# Tuning a minibinder against a Flavobacteriales lipocalin-like protein

The target is a lipocalin-like domain-containing protein from Flavobacteriales.

Target sequence: MKKSILLFGICASAFLTSCASTTVAKQEIQTGKEVRGAWTLTNVDYAGLTTNEVQGNVKVTDAVSRVFDTANPECYEGSAWNLVQNNKKGTYTFNNAGADCPQGTADIIWNLEQDGSTTYFIFKDVTGIKAKQNTAGYKMRVDYVDANSMRLVQDINANGKIAQVIYNFQR

Starting binder: MRLRYSDFTPVPLSSVSPDVRRLFRRLYREYKRQVGDRAFRGRVLRDKSGRLYFMFEYRNPTGDAFLAPLVEVQ

Computed backbone of the complex, before any changes:
């Protein structure tokens, strides 16, 4: 059970209460400064999906057909994202001519959450604000961010197996 | 190794051979038993070389994405 993890970590660090809180807040502020601004989502990759697995007389390959309740991941390649730090608002705009890809701009709100040493990026679609307030948002791990590159990783549970959708951004 | 959704074209189930149609229905039934009410859609797809696949879409358990096993038809 993931809830039992708390027993392991709390008593071992000499500076837990003060230093851990200060370090987490400083890391979140620094990550926020790097995440803000304009990005292009250049490509989507995957990890942990099975490929050509033989099951009886057939071969099976796992795929992801829809993310963010909206479109298949290919449609997001080329999309333009703008993340405003001071009011935690933003947009993304589809820029993919592929068949069945949506067009237009979505309004989002976003935030960062720190859990131990891991920073999460969470966003909600707020187009038509009332209809979206019930959504918990889409949570992704910030694997890497600097001035020109960002990688967000979405963990998905595929029937007890963890796979990942990996979103690579450039500017 | 990224699957390109644009590399596939849907094929009506009525247009495939009776043997392929029977296989699709059997496998999709077995698949629905595995994923339950998270099952979303089964489709037949054709790739650029003409090869057929069955795609069985389902919501992942956390609800934030849809997975779609692709079963290659021999």
């Amino acid at each position: 059970m993931k809830k039992s993890i708390l027993l392991f970590g709390i008593c071992a660090s000499a500076f837990l209460t003060s230093c851990a809180s200060t370090t987490v807040a400083k890391q979140e502020i620094q990550t926020g400064k790097e995440v803000r601004g304009a990005w292009t989502l250049t490509n989507v990759d995957y990890a942990g999906l099975t490929t050509n697995e033989v099951q009886g007389n057939v071969k099976v390959t796992d795929a992801v057909s829809r993310v963010f309740d909206t479109a298949n991941p290919e449609c997001y390649e080329g999309s333009a994202w703008n993340l405003v730090q001071n009011n935690k608002k933003g947009t993304y705009t589809f820029n993919n001519a592929g068949a069945d890809c949506p067009q237009g701009t979505a309004d989002i709100i976003w935030n960062l959450e720190q859990d131990g040493s891991t920073t999460y990026f969470i966003f909600k679609d707020v187009t038509g604000i009332k209809a979206k307030q019930n959504t918990a948002g889409y949570k992704m791990r910030v694997d890497y961010v600097d001035a020109n590159s960002m990688r967000l990783v979405q963990d998905i549970n595929a029937n007890g197996k963890i796979a990942q959708v990996i979103y690579n951004f450039q500017r | 190794m990224r699957l390109r959704y644009s590399d596939f074209t849907p094929v009506p189930l009525s247009s495939v051979s009776p043997d392929v149609r029977r296989l699709f229905r059997r496998l999709y039934r077995e698949y629905k038993r595995q994923v339950g009410d998270r099952a979303f859609r089964g489709r037949v797809l054709r790739d650029k070389s003409g090869r057929l696949y069955f795609m069985f879409e389902y919501r992942n358990p956390t609800g934030d994405a849809f997975l779609a096993p692709l079963v290659e038809v021999q």

All structures here are computed, so every binding effect is a prediction rather than a measurement.

## Round 1: E72S

The starting binder is our first reference, the best design so far. Its E72, on strand 4, pairs backbone to backbone with target K59. With serine there, predicted binding suffers.

The backbone hydrogen bond survives, although binder P61 loses contact with target N157. The local contacts don't explain the drop, and E72 stays.

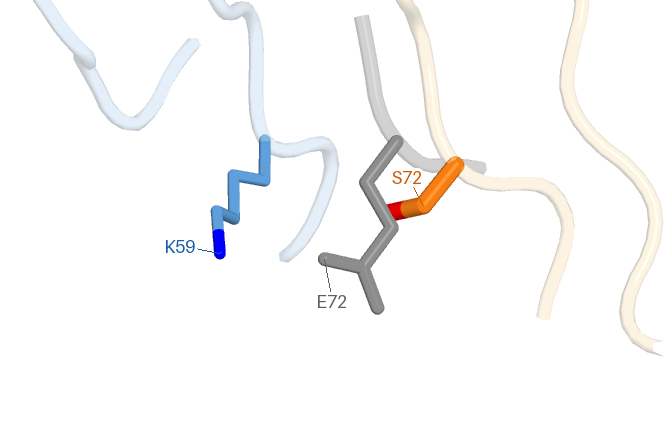
E72S beside target K59, with the old side chain in gray, the new one in orange and the target in blue. The close-ups each come from a single predicted structure, whose polar contacts are dashed; some don't hold up in repeat predictions, and the text doesn't count them.

## Round 2: E57A, F66W and L67I

Binder E57, on strand 3, hydrogen-bonds to target S65. On strand 4, F66 pairs with the backbone of target S65 and R66, while L67 rests against target V64 and A158. This variant is predicted to lower affinity sharply and is dropped.

No reliable bound arrangement emerges, so there are no new contacts to inspect. Alanine cannot make glutamate's side-chain hydrogen bond, but any of the three substitutions could be responsible.

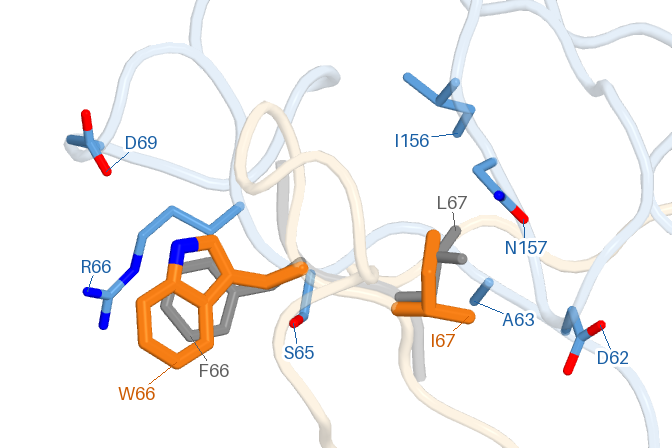
L67I and F66W among target residues including A63, S65, R66, D69 and I156.

## Round 3: F40W, D64Y and A65S

These binder residues only graze the target: F40, on strand 2, near target R66, and loop residue D64 and strand 4's A65 near target I156. Relative to the reference, the trio seems to disfavor complex formation in the model and is set aside.

W40 now leans on target R66, Y64 reaches target D69, N134 and Y138, and S65 hydrogen-bonds to target Q154. Binder L3 and P61 lose packing, however, so the new contacts may come at the expense of fit elsewhere.

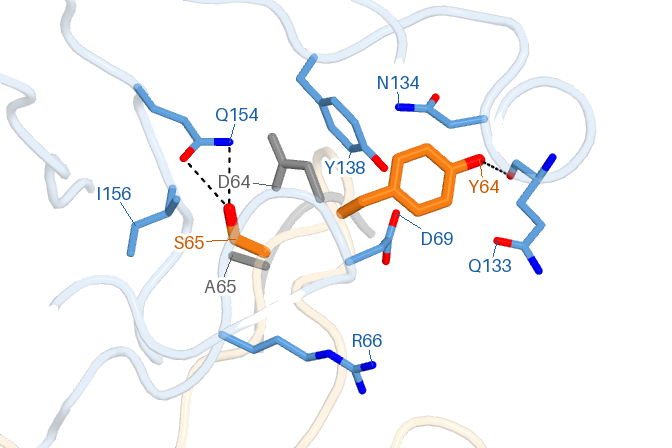
D64Y and A65S with target residues including D69, N134, Y138 and Q154.

## Round 4: R2K, L27Y and F66W

In the binder's opening loop, R2 forms salt bridges with target D45 and E77. L27, on helix 1, has no lasting contact, and F66 lies against target R66. Predicted recognition is better in this variant, which becomes the reference.

K2 keeps the bridge to target E77 but not D45, and Y27 brushes target V58. W66 retains the backbone pairing and adds a hydrogen bond to target D69, plausibly through the ring NH that phenylalanine lacks. Binder N60 and D64 also gain bonds to target N157. Credit belongs to the set as a whole.

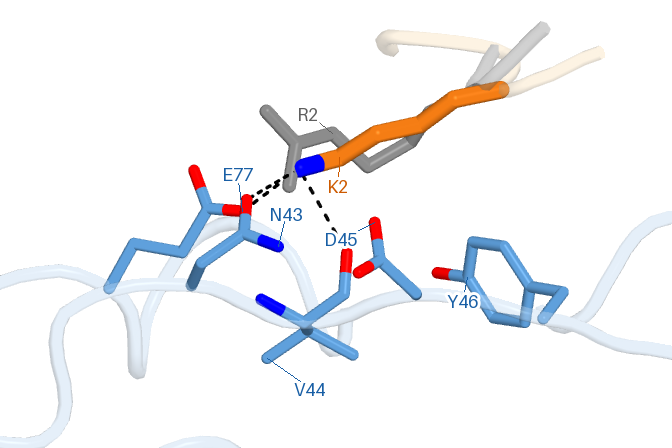
R2K with target N43, V44, D45, Y46 and E77.

## Round 5: N60T

Binder N60, in the loop before strand 4, hydrogen-bonds to the backbone of target N157. With threonine, modeled binding weakens, so N60 stays.

T60 only skims the target, and binder D64 and A65 lose their packing against target I156. Threonine's shorter, branched side chain probably cannot place a donor where asparagine does.

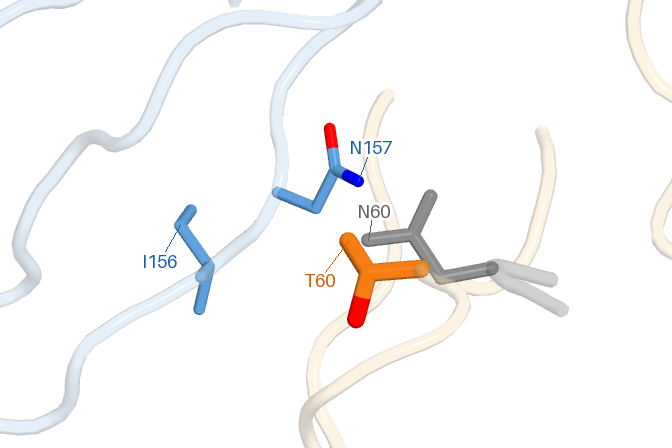
N60T near target I156 and N157.

## Round 6: E72Q

This substitution removes the charge from binder E72, the backbone partner of target K59, while keeping its length. The variant is predicted to preserve affinity, and the reference stands.

The backbone bond holds. Elsewhere, binder R59 gains a salt bridge with target D69, and binder L67 leaves target V64. The negative charge looks dispensable, suggesting that serine lacked something else.

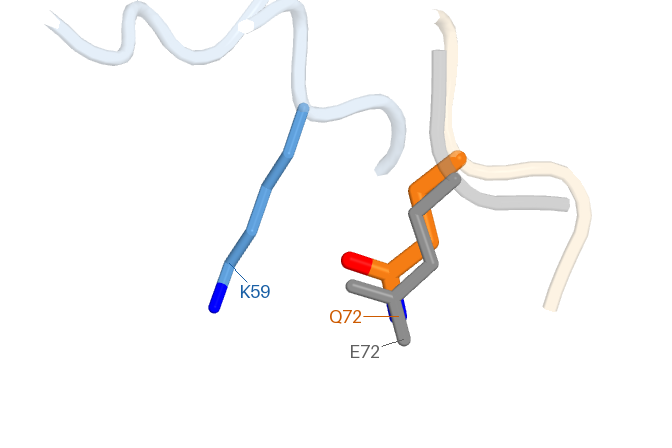
E72Q beside target K59.

## Round 7: R4K, S6A and D64E

In the binder's loops, R4 bridges to target E74 and E77, S6 hydrogen-bonds to target E74, and D64 touches target Q154, I156 and N157. Against the reference, computed complex formation seems unaffected, and the substitutions are not kept.

K4 still rests on target E74 but forms no salt bridges, A6 lets go, and E64 merely grazes target V67 and F68. Perhaps the lost polar contacts are worth little because water competes for them, or the substitutions offset one another.

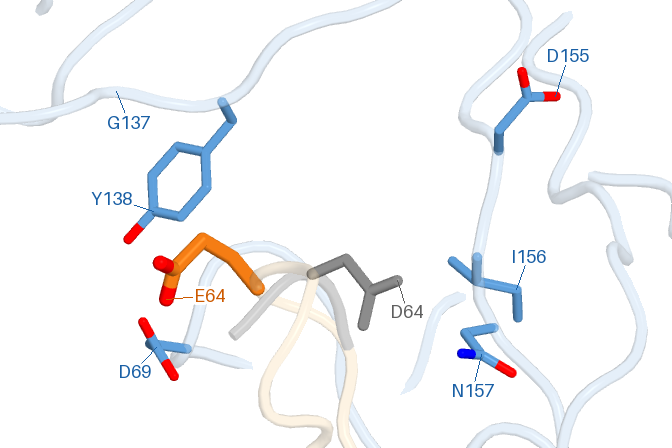
D64E with target residues including D69, Y138, I156 and N157.

## Round 8: N60A

Alanine removes the amide that binder N60 offers to the backbone of target N157. Predicted recognition is poorer, and asparagine is retained.

A60 hardly reaches that residue, and binder D64 loses its own bond to it. Threonine had the same effect, which suggests that asparagine helps position the whole loop.

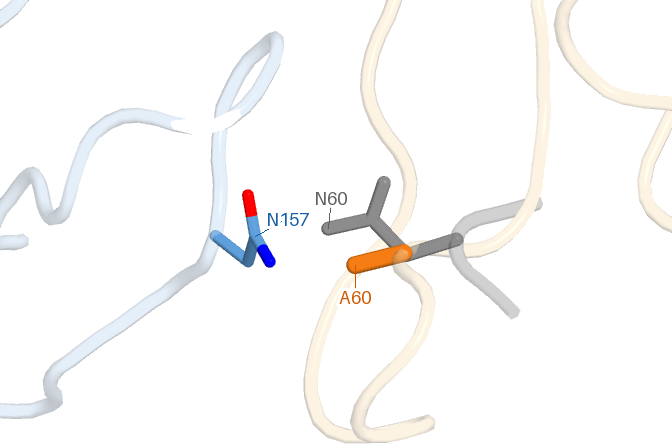
N60A beside target N157.

## Round 9: Y27R, L70Q and E72D

Binder Y27 brushes target V58, while L70 and E72 on strand 4 pair with the backbone of target T61 and K59. Predicted binding suffers badly, and all three substitutions are discarded.

Both backbone bonds persist and R27 settles against target V58, but binder K2 loses its bonds to target V44 and E77. Aspartate's low preference for strands is one possible cause, though nothing here isolates it.

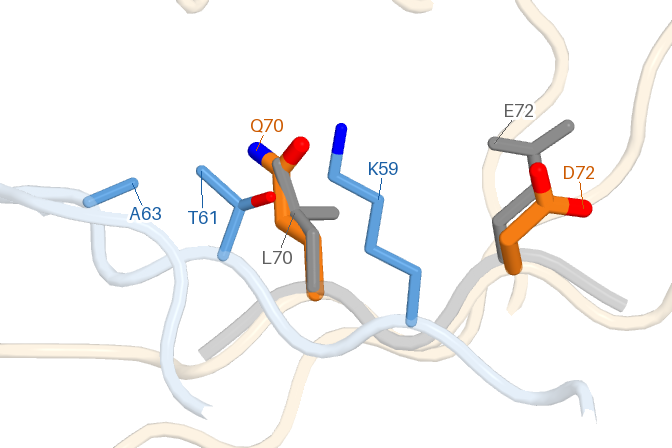
L70Q and E72D opposite target K59, T61 and A63.

## Round 10: W66N

Binder W66 lies against target R66 and hydrogen-bonds to target D69. The asparagine variant comes out as strongly affinity-lowering in the prediction, so tryptophan stays.

N66 keeps the backbone pairing and still touches target R66, but the side-chain bond is gone, and binder R4 and S6 loosen their hold on target E74. A small amide probably cannot match the reach or broad surface of an indole ring.

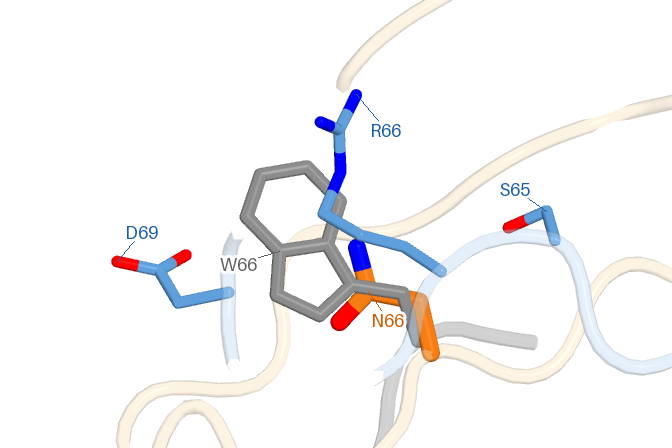
W66N with target S65, R66 and D69.

## Round 11: Y27L, D64S and W66F

Two substitutions restore starting residues, replacing Y27 near target V58 and W66 with its bond to target D69. The third shortens D64, which touches target Q154, I156 and N157. Relative to the reference, the set is expected to disfavor complex formation strongly and is dropped.

L27 makes no lasting contact, S64 shifts to target Y138, and F66 loses the bond to target D69. This fits a useful role for tryptophan's NH, although the other two changes may contribute.

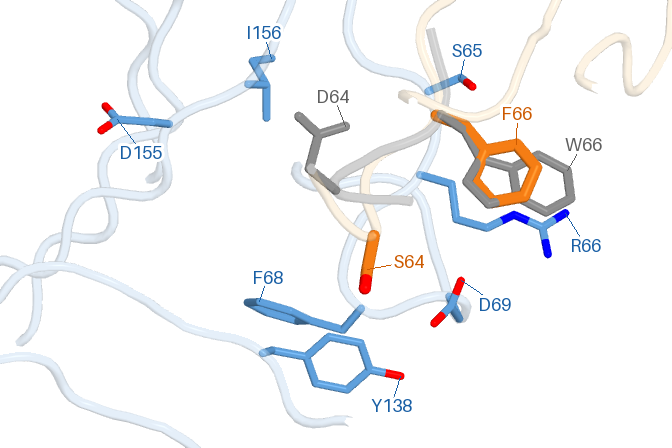
W66F and D64S with target residues including R66, D69, Y138 and I156.

## Round 12: E72K

This substitution reverses the charge of binder E72, across from its backbone partner, target K59. Predicted recognition remains intact, and the reference is unchanged.

K72 makes the same backbone bond. Glutamate, glutamine and lysine all serve while serine falls short, so length or strand preference seems to matter more than charge.

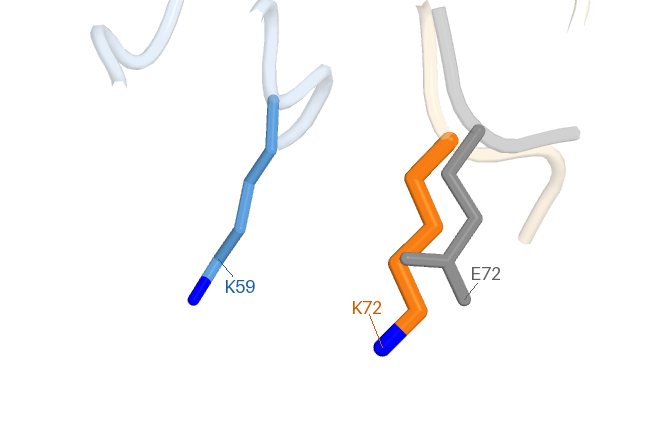
E72K beside target K59.

## Round 13: W66E

Binder W66 touches both the positive R66 and the negative D69 of the target. With glutamate in its place, computed binding falls steeply, and tryptophan is kept.

E66 gains a salt bridge with target R66 but sits close to the like charge of target D69. Binder N60 and D64 also lose their bonds to target N157. Repulsion may contribute, but neutral asparagine fared badly too, making the missing ring the likelier common cause.

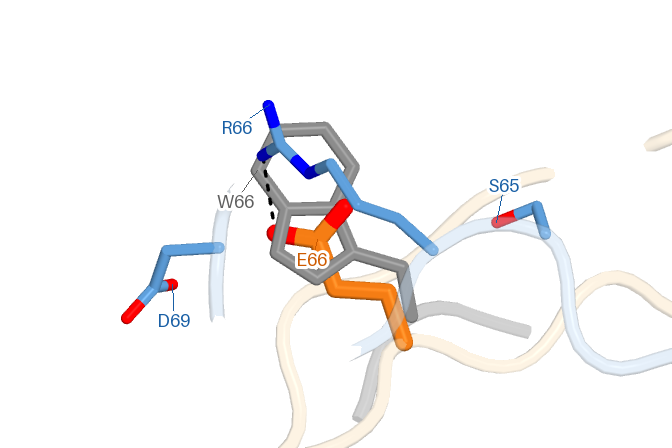
W66E with target S65, R66 and D69.

## Round 14: V35A

Binder V35 sits on helix 1 and has no persistent contact with the target. The alanine variant is predicted to enhance affinity and becomes the reference.

A35 makes no such contact either, though binder E72 now rests against target K59. Alanine suits helices better than valine, so the benefit may come through the binder's fold. The contacts alone don't explain it.

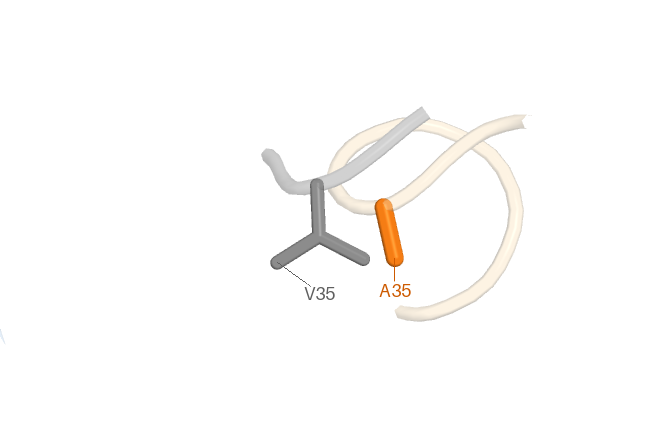
V35A, with no target residue close enough to be drawn.

## Round 15: A68Q

Binder A68, midway along strand 4, pairs with the backbone of target A63. Compared with the reference, glutamine seems to disfavor the modeled complex and is not adopted.

The pairing holds, but binder R41 ends up near the like-charged target R66, and binder R4 loses its bridge to target E74. The larger side chain may nudge the binder into a less comfortable position.

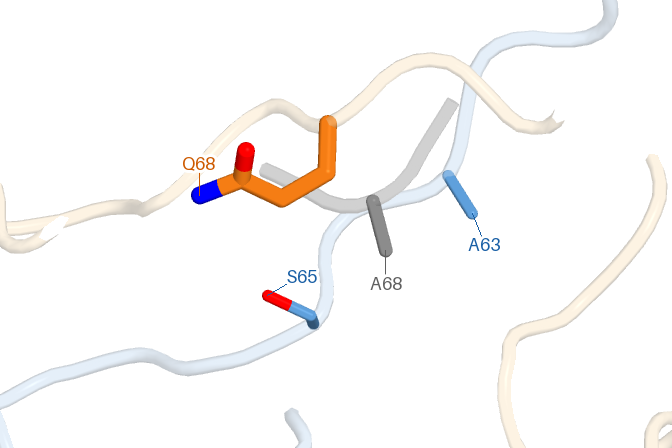
A68Q near target A63 and S65.

## Round 16: L67I

In the reference, binder L67 on strand 4 only skims target A63 to S65 and I156 to A158. With isoleucine, predicted recognition is better, giving a new reference.

I67 nestles against target N157 and A158. Binder G63 and D64 gain backbone bonds to target D69 and F68, and binder R59 bridges to target D69. Beta-branched isoleucine favors strands and may steady this pairing. With I67 and W66 now working together, E57A becomes the main suspect in round 2, though it is never tested alone.

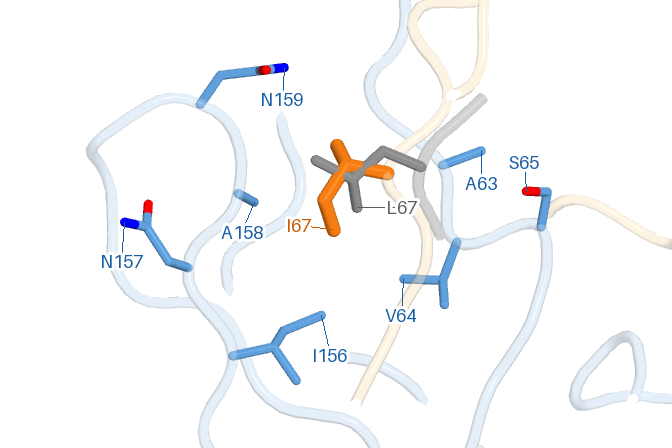
L67I among target residues including V64, I156, N157 and A158.

## Round 17: Q34E, D64S and Q74L

Binder Q34, on helix 1, and Q74, at the chain's end, have no stable target contacts. D64 uses its backbone to bond with target F68 and Q154. Predicted binding suffers, and the reference stands.

E34 and L74 stay off the interface. S64 gains packing against target F68 and Y138, but its binder neighbors G63, A65 and I67 each lose a contact. A shifted loop could be responsible, although the distant substitutions cannot be excluded.

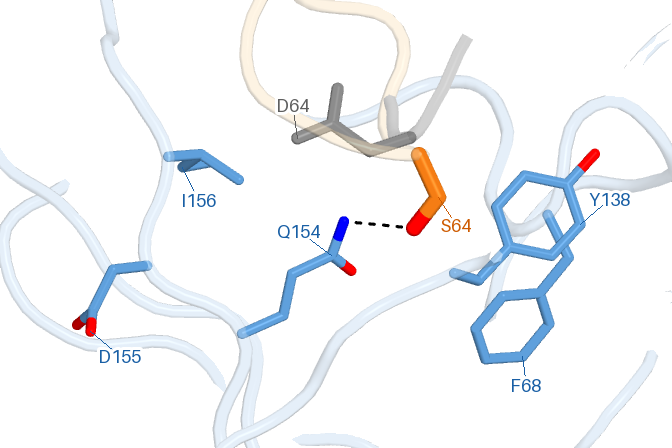
D64S with target F68, Y138, Q154, D155 and I156.

## Round 18: E72D

Aspartate keeps the charge of binder E72, the backbone partner of target K59, but is one carbon shorter. The variant is predicted to lower affinity greatly and is rejected.

D72 keeps the backbone bond and even rests against target K59, while binder I67 loses contact with target N157. Like serine, aspartate is short and polar and may support this strand poorly. It could also account for much of the loss in round 9.

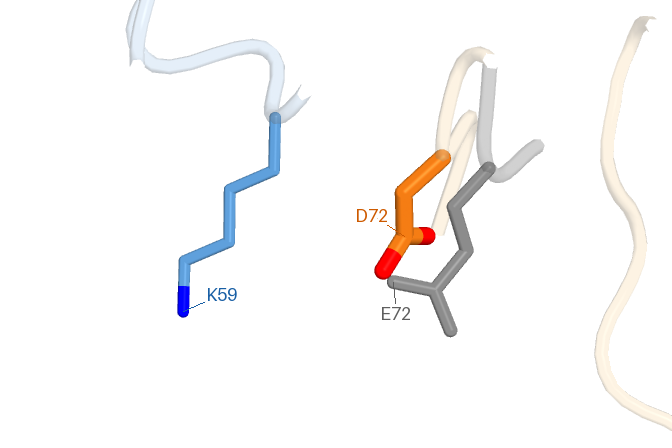
E72D beside target K59.

## The best design

The reference from round 16 is the overall best. It carries R2K, L27Y, V35A, F66W and L67I, has a confidently modeled interface, and is predicted to bind far better than the start.

Final binder: MKLRYSDFTPVPLSSVSPDVRRLFRRYYREYKRQAGDRAFRGRVLRDKSGRLYFMFEYRNPTGDAWIAPLVEVQ

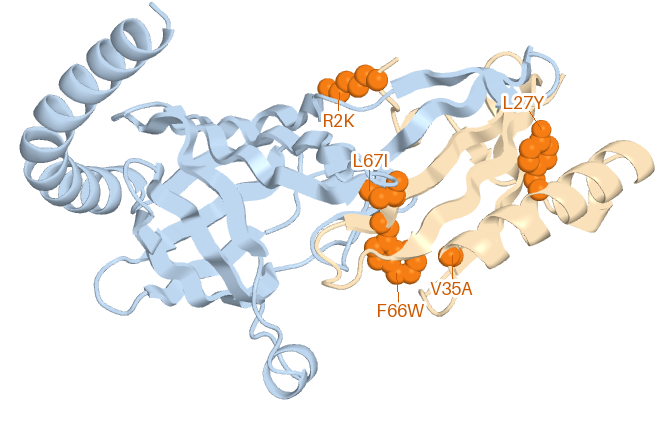
The final complex, with the target in pale blue, the binder in pale orange and the side chains that differ from the start as orange spheres.

## What this target wants

The predictions favor a binder that lays a strand alongside the target, with binder positions 66, 68, 70 and 72 pairing with the target backbone from K59 to R66. Those bonds survive in many poorer variants, so side chains still matter. The favored choices are tryptophan at 66, reaching target R66 and D69, isoleucine at 67 against target N157 and A158, and a small alanine at 68. Position 72 prefers a long side chain of any charge.

Beside the strand, the models favor asparagine at binder position 60 for its bond to target N157. Keeping binder E57 against target S65 looks prudent, on indirect evidence. The binder's opening loop presents K2 and R4 to the acidic target residues D45, E74 and E77, though some of its contacts appear expendable. Away from the interface, alanine is preferred to valine at 35.

The predictions argue against serine or aspartate at binder position 72, asparagine or glutamate at 66, glutamine at 68, and threonine or alanine at 60. They also counsel against choosing a substitution for one new contact, since several variants gain one and still fare worse.